Interviewer: The target is a PIN domain nuclease from Spirochaetota, or possibly one domain of it.

Target sequence: MITILDASAAVEIALGKEQAVIINKVLLNSEIVLAPDLFVSEITNVFWKYRTITGISDNQCTEGIEFCLNLVDDYVKTKDLWREVFSQSVVEKHSVYDVFYLVIARRNSAQLVTCDKKLKKLAVKLNIQTI

Starting minibinder: MKRRRRKSVAERAIRLLEYFSKSGMDKSLVSLFFEPFREAYEEGKINDEDFERLTEIYEEIMRQ

The two are predicted to dock like this:
């Protein structure tokens, strides 16, 4: 099974949260792990905010960012997806940032791995397998 | 046809344990992660050399 990894699920592993072991097991069994290239920006921003809130060191943040980015095998260029993403986002009245993940999942007949309940609901609506 | 690169099961496991060592991840959680790695080794998805390395990293974490 091809897996599309979203930022929330990657961070779940990096921070050792409740679903971390389950998500990692899914990644271990995946044929390949994909994400849109905007994933890099999302992960970087998450750790920047986390540093501000928790006071962990810059080095701890960069280690966490690097770990999350290395979970992905191949980054899909969002410039190759924007037309389909825009059309779908208009129909669903949903953020383009989330829809990039769904379009990649649909194009690859992949499962979406996310901890974001709103994104899970939209995936289910669009008949995209999600964990 | 798209060409795709996949990290091996061993590579994912080693990188995860190396990160957990550096980040000081809770030992009880690390032990839960090791169970799937042992299962993968028993299924032949991880060769002897890689599993030996995984075990060394794991044992180092558990001694901390």
């Amino acid at each position: 099974m091809i897996t599309i990894l979203d930022a929330s699920a990657a961070v779940e592993i990096a921070l050792g949260k409740e679903q971390a072991v389950i998500i990692n097991k899914v990644l271990l069994n995946s044929e390949i792990v994909l994400a849109p290239d905007l994933f890099v920006s999302e992960i970087t921003n998450v750790f920047w905010k986390y540093r501000t809130i928790t006071g962990i060191s810059d080095n701890q943040c960069t280690e966490g960012i690097e770990f999350c980015l290395n979970l992905v095998d191949d980054y899909v260029k969002t410039k190759d997806l924007w037309r389909e993403v825009f059309s779908q986002s208009v129909v669903e009245k949903h953020s383009v940032y989330d829809v990039f993940y769904l379009v990649i999942a649909r194009r690859n007949s992949a499962q979406l791995v996310t901890c974001d309940k709103k994104l899970k609901k939209l995936a289910v609506k669009l008949n995209i397998q999600t964990i | 046809m798209k060409r795709r690169r996949r990290k091996s099961v061993a590579e994912r496991a080693i990188r995860l344990l190396e990160y957990f060592s550096k980040s000081g991840m809770d030992k009880s959680l690390v032990s839960l992660f090791f169970e799937p790695f042992r299962e993968a080794y028993e299924e032949g998805k991880i060769n002897d050399e890689d599993f030996e390395r995984l075990t060394e990293i794991y044992e180092e974490i558990m001694r901390q």

Designer: All structures and outcomes here are computed predictions, plausible but unverified by measurement.

Interviewer: Is the first candidate, Arg6Thr/Phe20Leu/Met25Asn/Phe33Leu, predicted to improve on the starting design, our initial reference?

Designer: No, it is a large step backward, with no reliable placement on the target. In the reference, the binder's Arg6 hydrogen-bonds to the backbone of target Ser30 and Glu31. Binder Phe20 grazes target Ile13, binder Met25 rests on target Gly16, and binder Phe33 covers target Ala20, Val21 and Asn24. Any of these could be the costly loss.

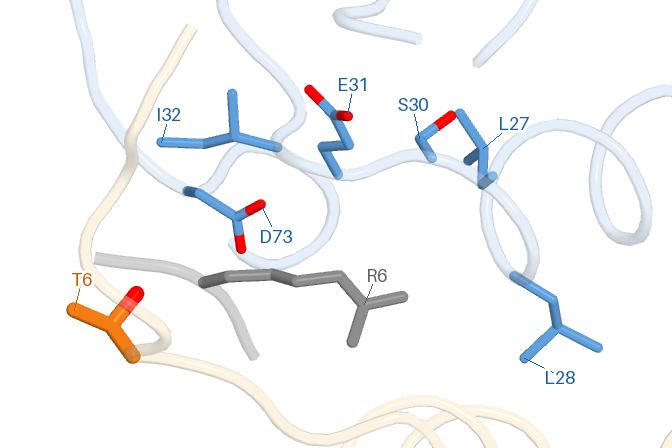
Arg6Thr overlaid on the reference pose near target Ser30, Glu31 and Ile32, with the old side chain gray, the new one orange and target residues blue. Dashes in these pictures mark polar contacts in a single prediction; the text counts only contacts that most of the models share.

Interviewer: Does Arg12Ser improve predicted binding?

Designer: No, it makes it worse. From the binder's first helix, Arg12 lies against target Leu28, hydrogen-bonds to the backbone of Leu71 and forms a salt bridge with Asp73. Serine, short and uncharged, keeps no lasting contact. The binder's Arg6 picks up a salt bridge to Asp73, apparently without compensating.

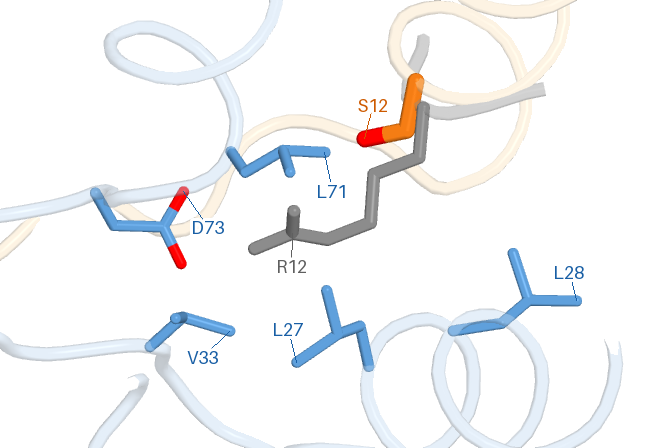
Arg12Ser with target Leu28, Leu71 and Asp73.

Interviewer: I'm worried Lys7Thr might wreck binding. Should I be?

Designer: No, predicted binding stays about the same. Lys7, in the binder's opening loop, hydrogen-bonds to the backbone of target Asn70 and Val72 and pairs with the charge of Asp73. Threonine gives these up, but keeps the main-chain bond to Asp73 and adds its own hydrogen bond there. The lysine's charge seems dispensable.

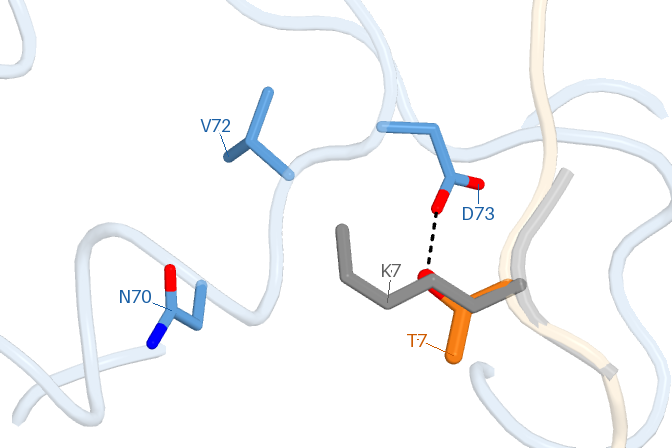
Lys7Thr with target Asn70, Val72 and Asp73.

Interviewer: In which direction does Arg15Leu push predicted binding?

Designer: Upward. Arg15, on the binder's first helix, only brushes target Phe67 and Asn70, whereas leucine nestles against both and against Leu71. Covering this largely hydrophobic patch probably outweighs the hydrogen bonds that binder Lys7 and Arg12 lose nearby. Arg12 now bonds to the backbone of target Leu27 instead. This candidate becomes the reference.

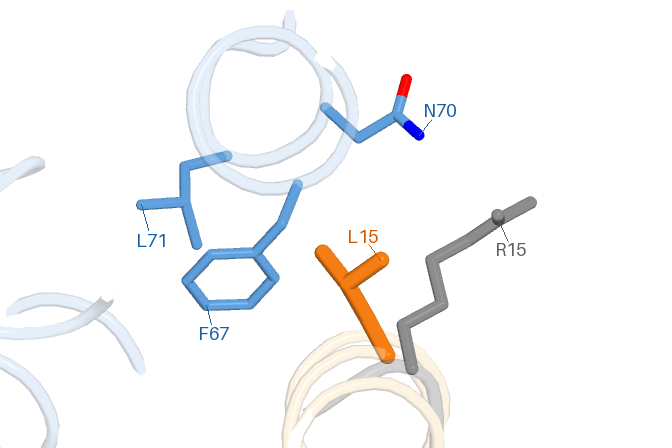
Arg15Leu with target Phe67, Asn70 and Leu71.

Interviewer: Give a verdict on Leu16Lys: is the modelled binding tighter, looser or the same?

Designer: Much looser. The binder's neighboring Leu16 sits against target Phe67. Lysine keeps that contact and adds a hydrogen bond to target Asn24, but binder Lys7 loses its salt bridge and Arg12 leaves target Leu28. I infer that a long, charged side chain fits poorly beside the aromatic ring.

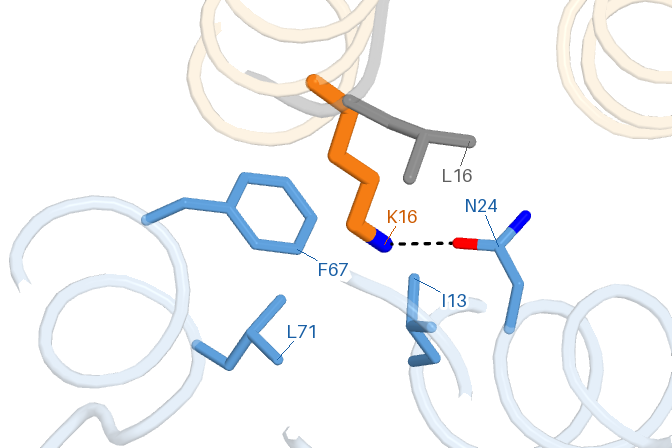
Leu16Lys with target Asn24 and Phe67.

Interviewer: Would you tell me whether Phe20Met is predicted to improve on the reference?

Designer: No, they are roughly equal. The binder's Phe20 only skims target Ile13, and methionine finds no consistent partner. The ring apparently contributes little, so there is little to lose.

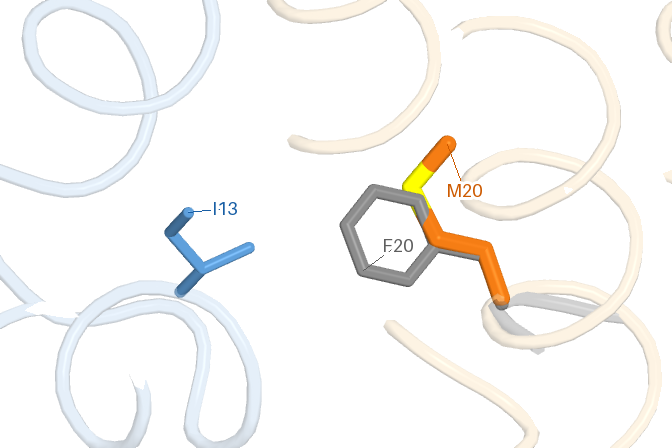
Phe20Met with target Ile13.

Interviewer: Does Arg12Met/Leu16Arg/Phe33Tyr/Phe37Tyr improve predicted binding?

Designer: No, it makes it far worse, and the binder shifts on the target. Binder Met12 loses the arginine's bonds to target Leu27 and Asp73, while binder Arg16 hydrogen-bonds to target Asn24, as lysine does. Both tyrosines, on the second helix, keep the phenylalanines' contacts. The earlier single substitutions make positions 12 and 16 my suspects, though nothing here separates them.

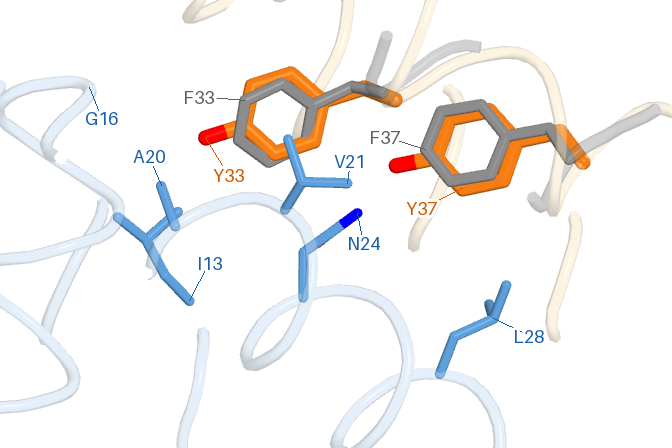
Phe33Tyr and Phe37Tyr with target Ala20, Val21, Asn24 and Leu28.

Interviewer: Should I worry that Arg5Glu/Arg12Gln/Tyr19Glu/Phe37Leu might wreck binding?

Designer: Yes, it is predicted to worsen sharply, with no dependable pose. The binder's Tyr19 normally lies across target Ala14, Gly64 and Phe67 and hydrogen-bonds to the Ala14 backbone, a setting that seems ill suited to glutamate. The candidate also removes the binder's positive charges at 5 and 12, near target Asp73, and its ring on target Leu28. The blame cannot be apportioned.

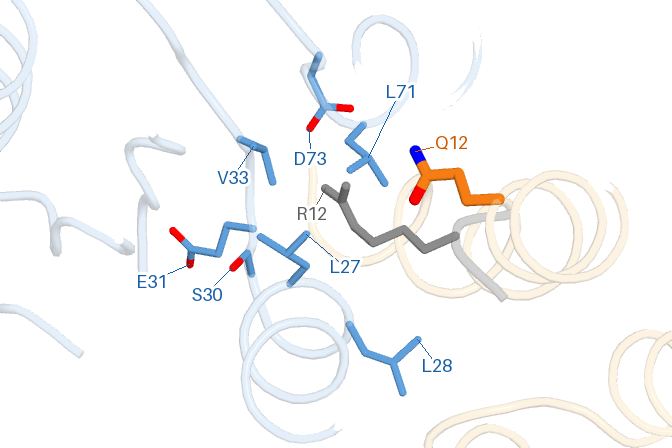
Arg12Gln overlaid on the reference pose near target Leu27, Leu28 and Asp73.

Interviewer: Which way does Leu32Glu move predicted binding?

Designer: Nowhere; it stays about level. Leucine and glutamate alike make only glancing contact with target Val21. This spot on the binder's second helix is probably exposed enough to tolerate a charge.

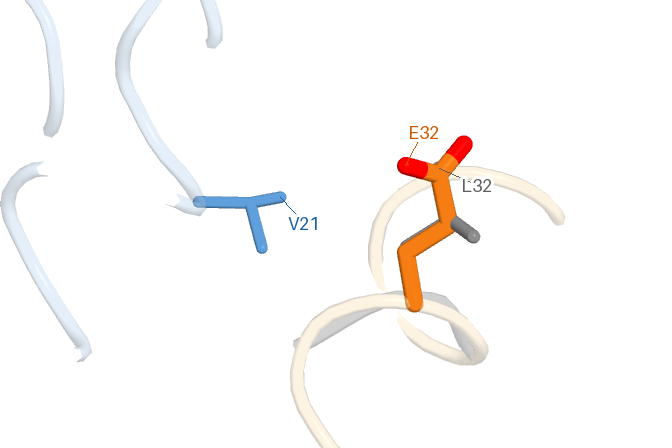
Leu32Glu with target Val21.

Interviewer: Your verdict on Val9Phe/Leu15Tyr/Phe33Leu: tighter, looser or the same?

Designer: Far looser in the prediction, which settles on no trustworthy pose. Bulky rings replace binder Val9, against target Leu28, and binder Leu15, against target Phe67, Asn70 and Leu71. Meanwhile the binder loses its ring over target Ala20, Val21 and Asn24. Crowding or lost packing could each explain it. Both candidates carrying Phe33Leu fare badly, but neither isolates it.

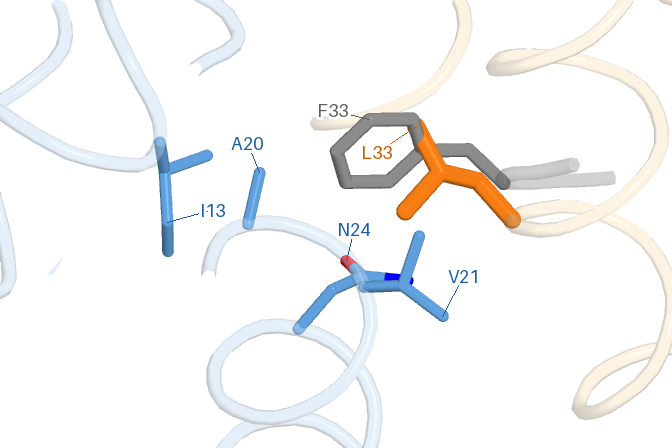
Phe33Leu with target Ala20, Val21 and Asn24.

Interviewer: Is Arg12Lys/Leu15Phe/Met25His predicted to be an improvement on the reference?

Designer: No, it is a big step backward. Binder Lys12 reaches the backbone of target Leu27 and Ser30 but misses the Asp73 salt bridge, despite its charge. Binder Phe15 loses target Leu71. In the loop between the binder's helices, His25 trades target Gly16 for the target's Leu15 and the Ala14 backbone. Even conservative swaps can drop contacts, though which loss matters is unresolved.

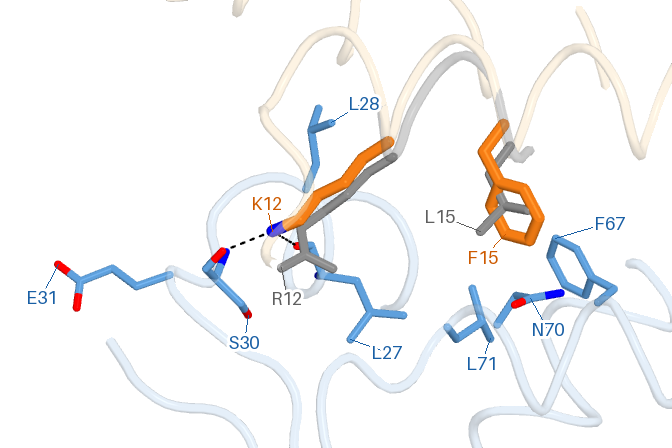
Arg12Lys and Leu15Phe with target Leu27, Ser30, Phe67, Asn70 and Leu71.

Interviewer: Does Arg4Ala/Arg5Met/Phe33Tyr help predicted binding?

Designer: No, it hurts. The binder's Arg4 lies along target Ile32 and Leu34 and forms a salt bridge with Asp74, while alanine merely rests on Asp74. Binder positions 5 and 33 keep their contacts. Losing Arg4 is the visible explanation, but the added hydroxyl at 33 could also cost something.

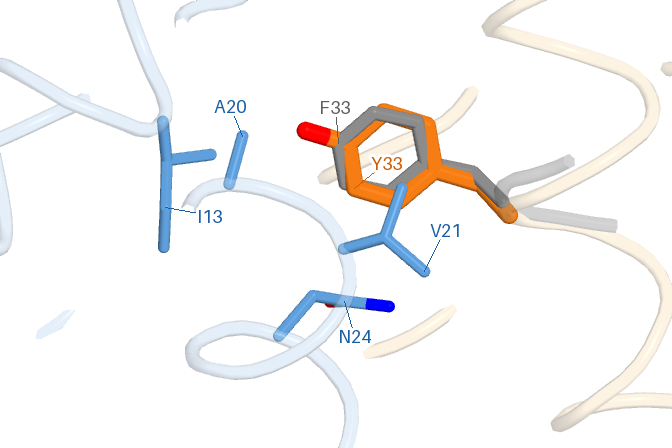
Phe33Tyr with target Ala20, Val21 and Asn24.

Interviewer: I'm uneasy about Phe20Tyr. Could it damage binding?

Designer: It seems to leave predicted binding about where it is. Where the binder's phenylalanine grazes target Ile13, tyrosine hydrogen-bonds to that residue's backbone. However, binder Tyr19 loses its bond to target Ala14, so the two may cancel.

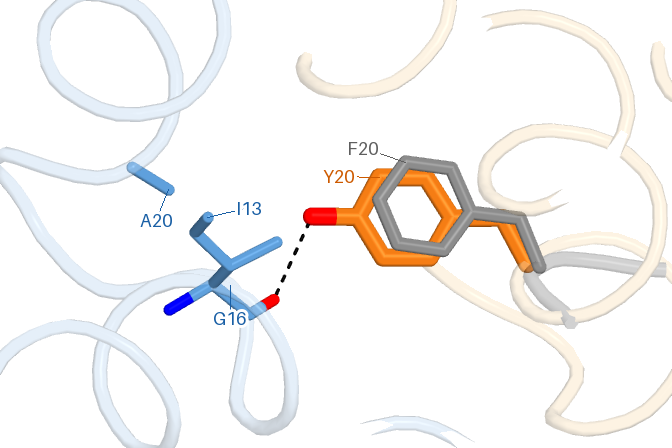
Phe20Tyr with target Ile13.

Interviewer: In which direction does Arg12Ser push predicted binding now that the reference carries Leu15?

Designer: Steeply downward. Serine again holds nothing, giving up target Leu27, Leu28 and Asp73. This time the binder's Leu15 also comes away from target Phe67, Asn70 and Leu71. That suggests Arg12 helps position the helix so the leucine can reach its patch.

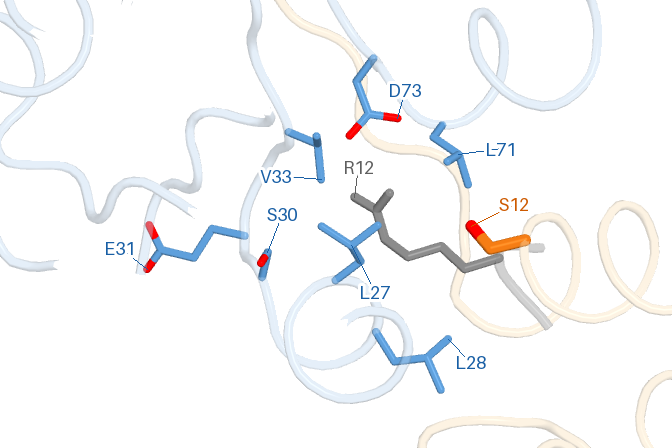
Arg12Ser with target Leu27, Leu28 and Asp73.

Interviewer: And Leu16Thr: is predicted binding tighter, looser or the same?

Designer: Tighter. Threonine keeps the leucine's contact with target Phe67, and the binder's Phe33 now reaches target Ile13, although binder Lys45 loses a hydrogen bond to target Asn29. A compact, uncharged residue may let the helices settle more snugly, which would fit the poor showing of lysine and arginine here. This becomes the reference.

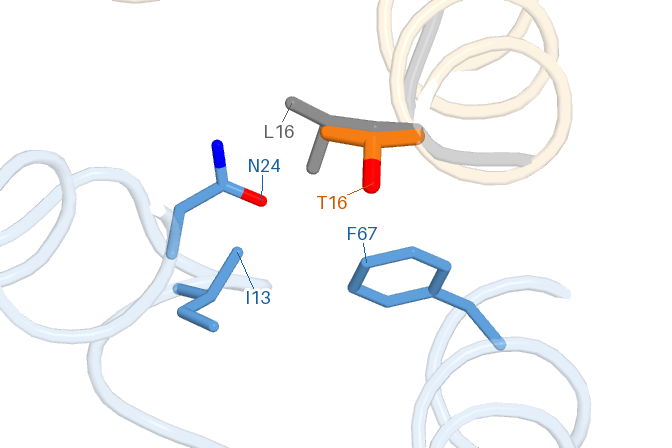
Leu16Thr with target Ile13, Asn24 and Phe67.

Interviewer: Would you say Met1Ala/Phe37Tyr/Ala40Phe is predicted to beat the reference?

Designer: Yes, it is an improvement, and it becomes the reference. Binder position 1 has no lasting contact either way, and Tyr37 stays on target Leu28. Binder Phe40 reaches Leu28 too, which alanine does not. The binder's Pro36 joins them as Val9 withdraws, and its Leu32 closes on target Val21. Fuller burial of Leu28 is a plausible cause, though no single substitution can claim the gain.

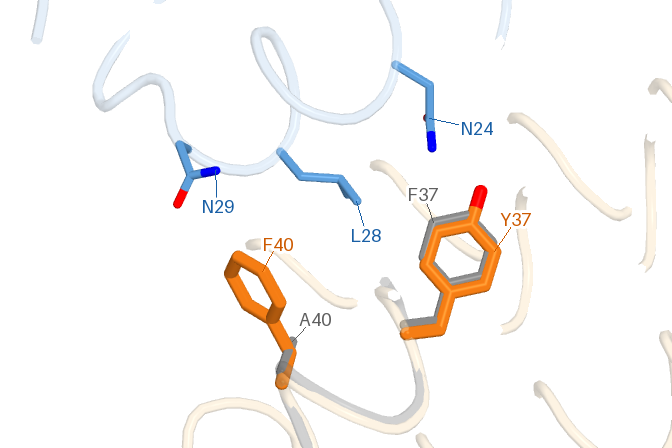
Phe37Tyr and Ala40Phe with target Asn24, Leu28 and Asn29.

Interviewer: Does Lys2Asn/Arg6Pro/Lys7Leu/Val9Pro improve predicted binding?

Designer: Yes. Binder Asn2 hydrogen-bonds to target Asp74 and the Tyr75 backbone, where lysine has no steady partner. Binder Pro6 keeps target Ile32 and adds Asp73. Binder Leu7 exchanges the lysine's Asn70 bond and Asp73 salt bridge for a main-chain bond to Asp73, while Pro9, like valine, only brushes target Leu28. Farther along, binder Tyr37 gains a hydrogen bond to target Asn24. The prolines may stiffen the binder's opening stretch, but the credit belongs to the group, which is kept.

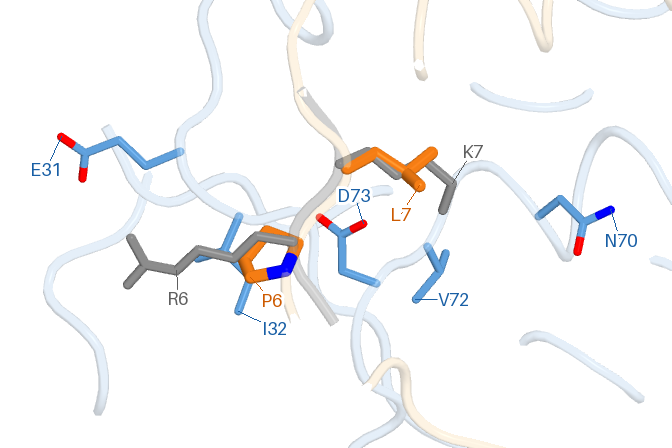
Arg6Pro and Lys7Leu with target Ile32, Asn70 and Asp73.

Interviewer: Which design comes out best overall?

Designer: That last candidate. It has a confidently modelled interface and is predicted to bind far better than the start. It carries Met1Ala/Lys2Asn/Arg6Pro/Lys7Leu/Val9Pro/Arg15Leu/Leu16Thr/Phe37Tyr/Ala40Phe.

Final sequence: ANRRRPLSPAERAILTLEYFSKSGMDKSLVSLFFEPYREFYEEGKINDEDFERLTEIYEEIMRQ

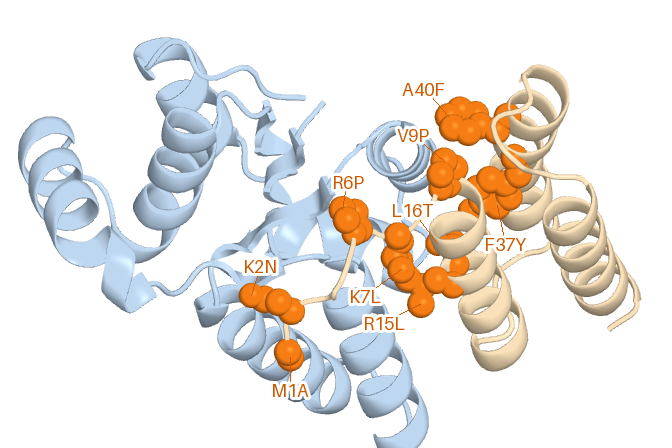
The whole final complex, with the target pale blue, the binder pale orange and side chains that differ from the start as orange spheres.

Interviewer: So what does this target want from a binder?

Designer: The predictions favor hydrophobic cover for its helices, with polar anchors at its acidic edge. On the binder's first helix, they favor arginine at 12 for target Asp73 and the Leu27 backbone, leucine at 15 for target Phe67 and Leu71, and compact threonine at 16. Binder Tyr19 and Phe33 contact broad patches, around target Ala14 and Val21 respectively, and look worth keeping, though neither is changed alone.

Aromatic rings at binder positions 37 and 40 suit target Leu28. The opening loop does well following target Asp73 to Tyr75, with hydrogen bonds from Asn2 and the Leu7 main chain, and a salt bridge from Arg3 to Asp73. Binder positions 7, 20 and 32 tolerate the replacements tried.

The predictions argue most clearly against shortening the binder's Arg12 or placing a long, positive side chain at 16. Rings at 15 and replacements for Tyr19 or Phe33 also look risky, though that evidence comes only from combined substitutions.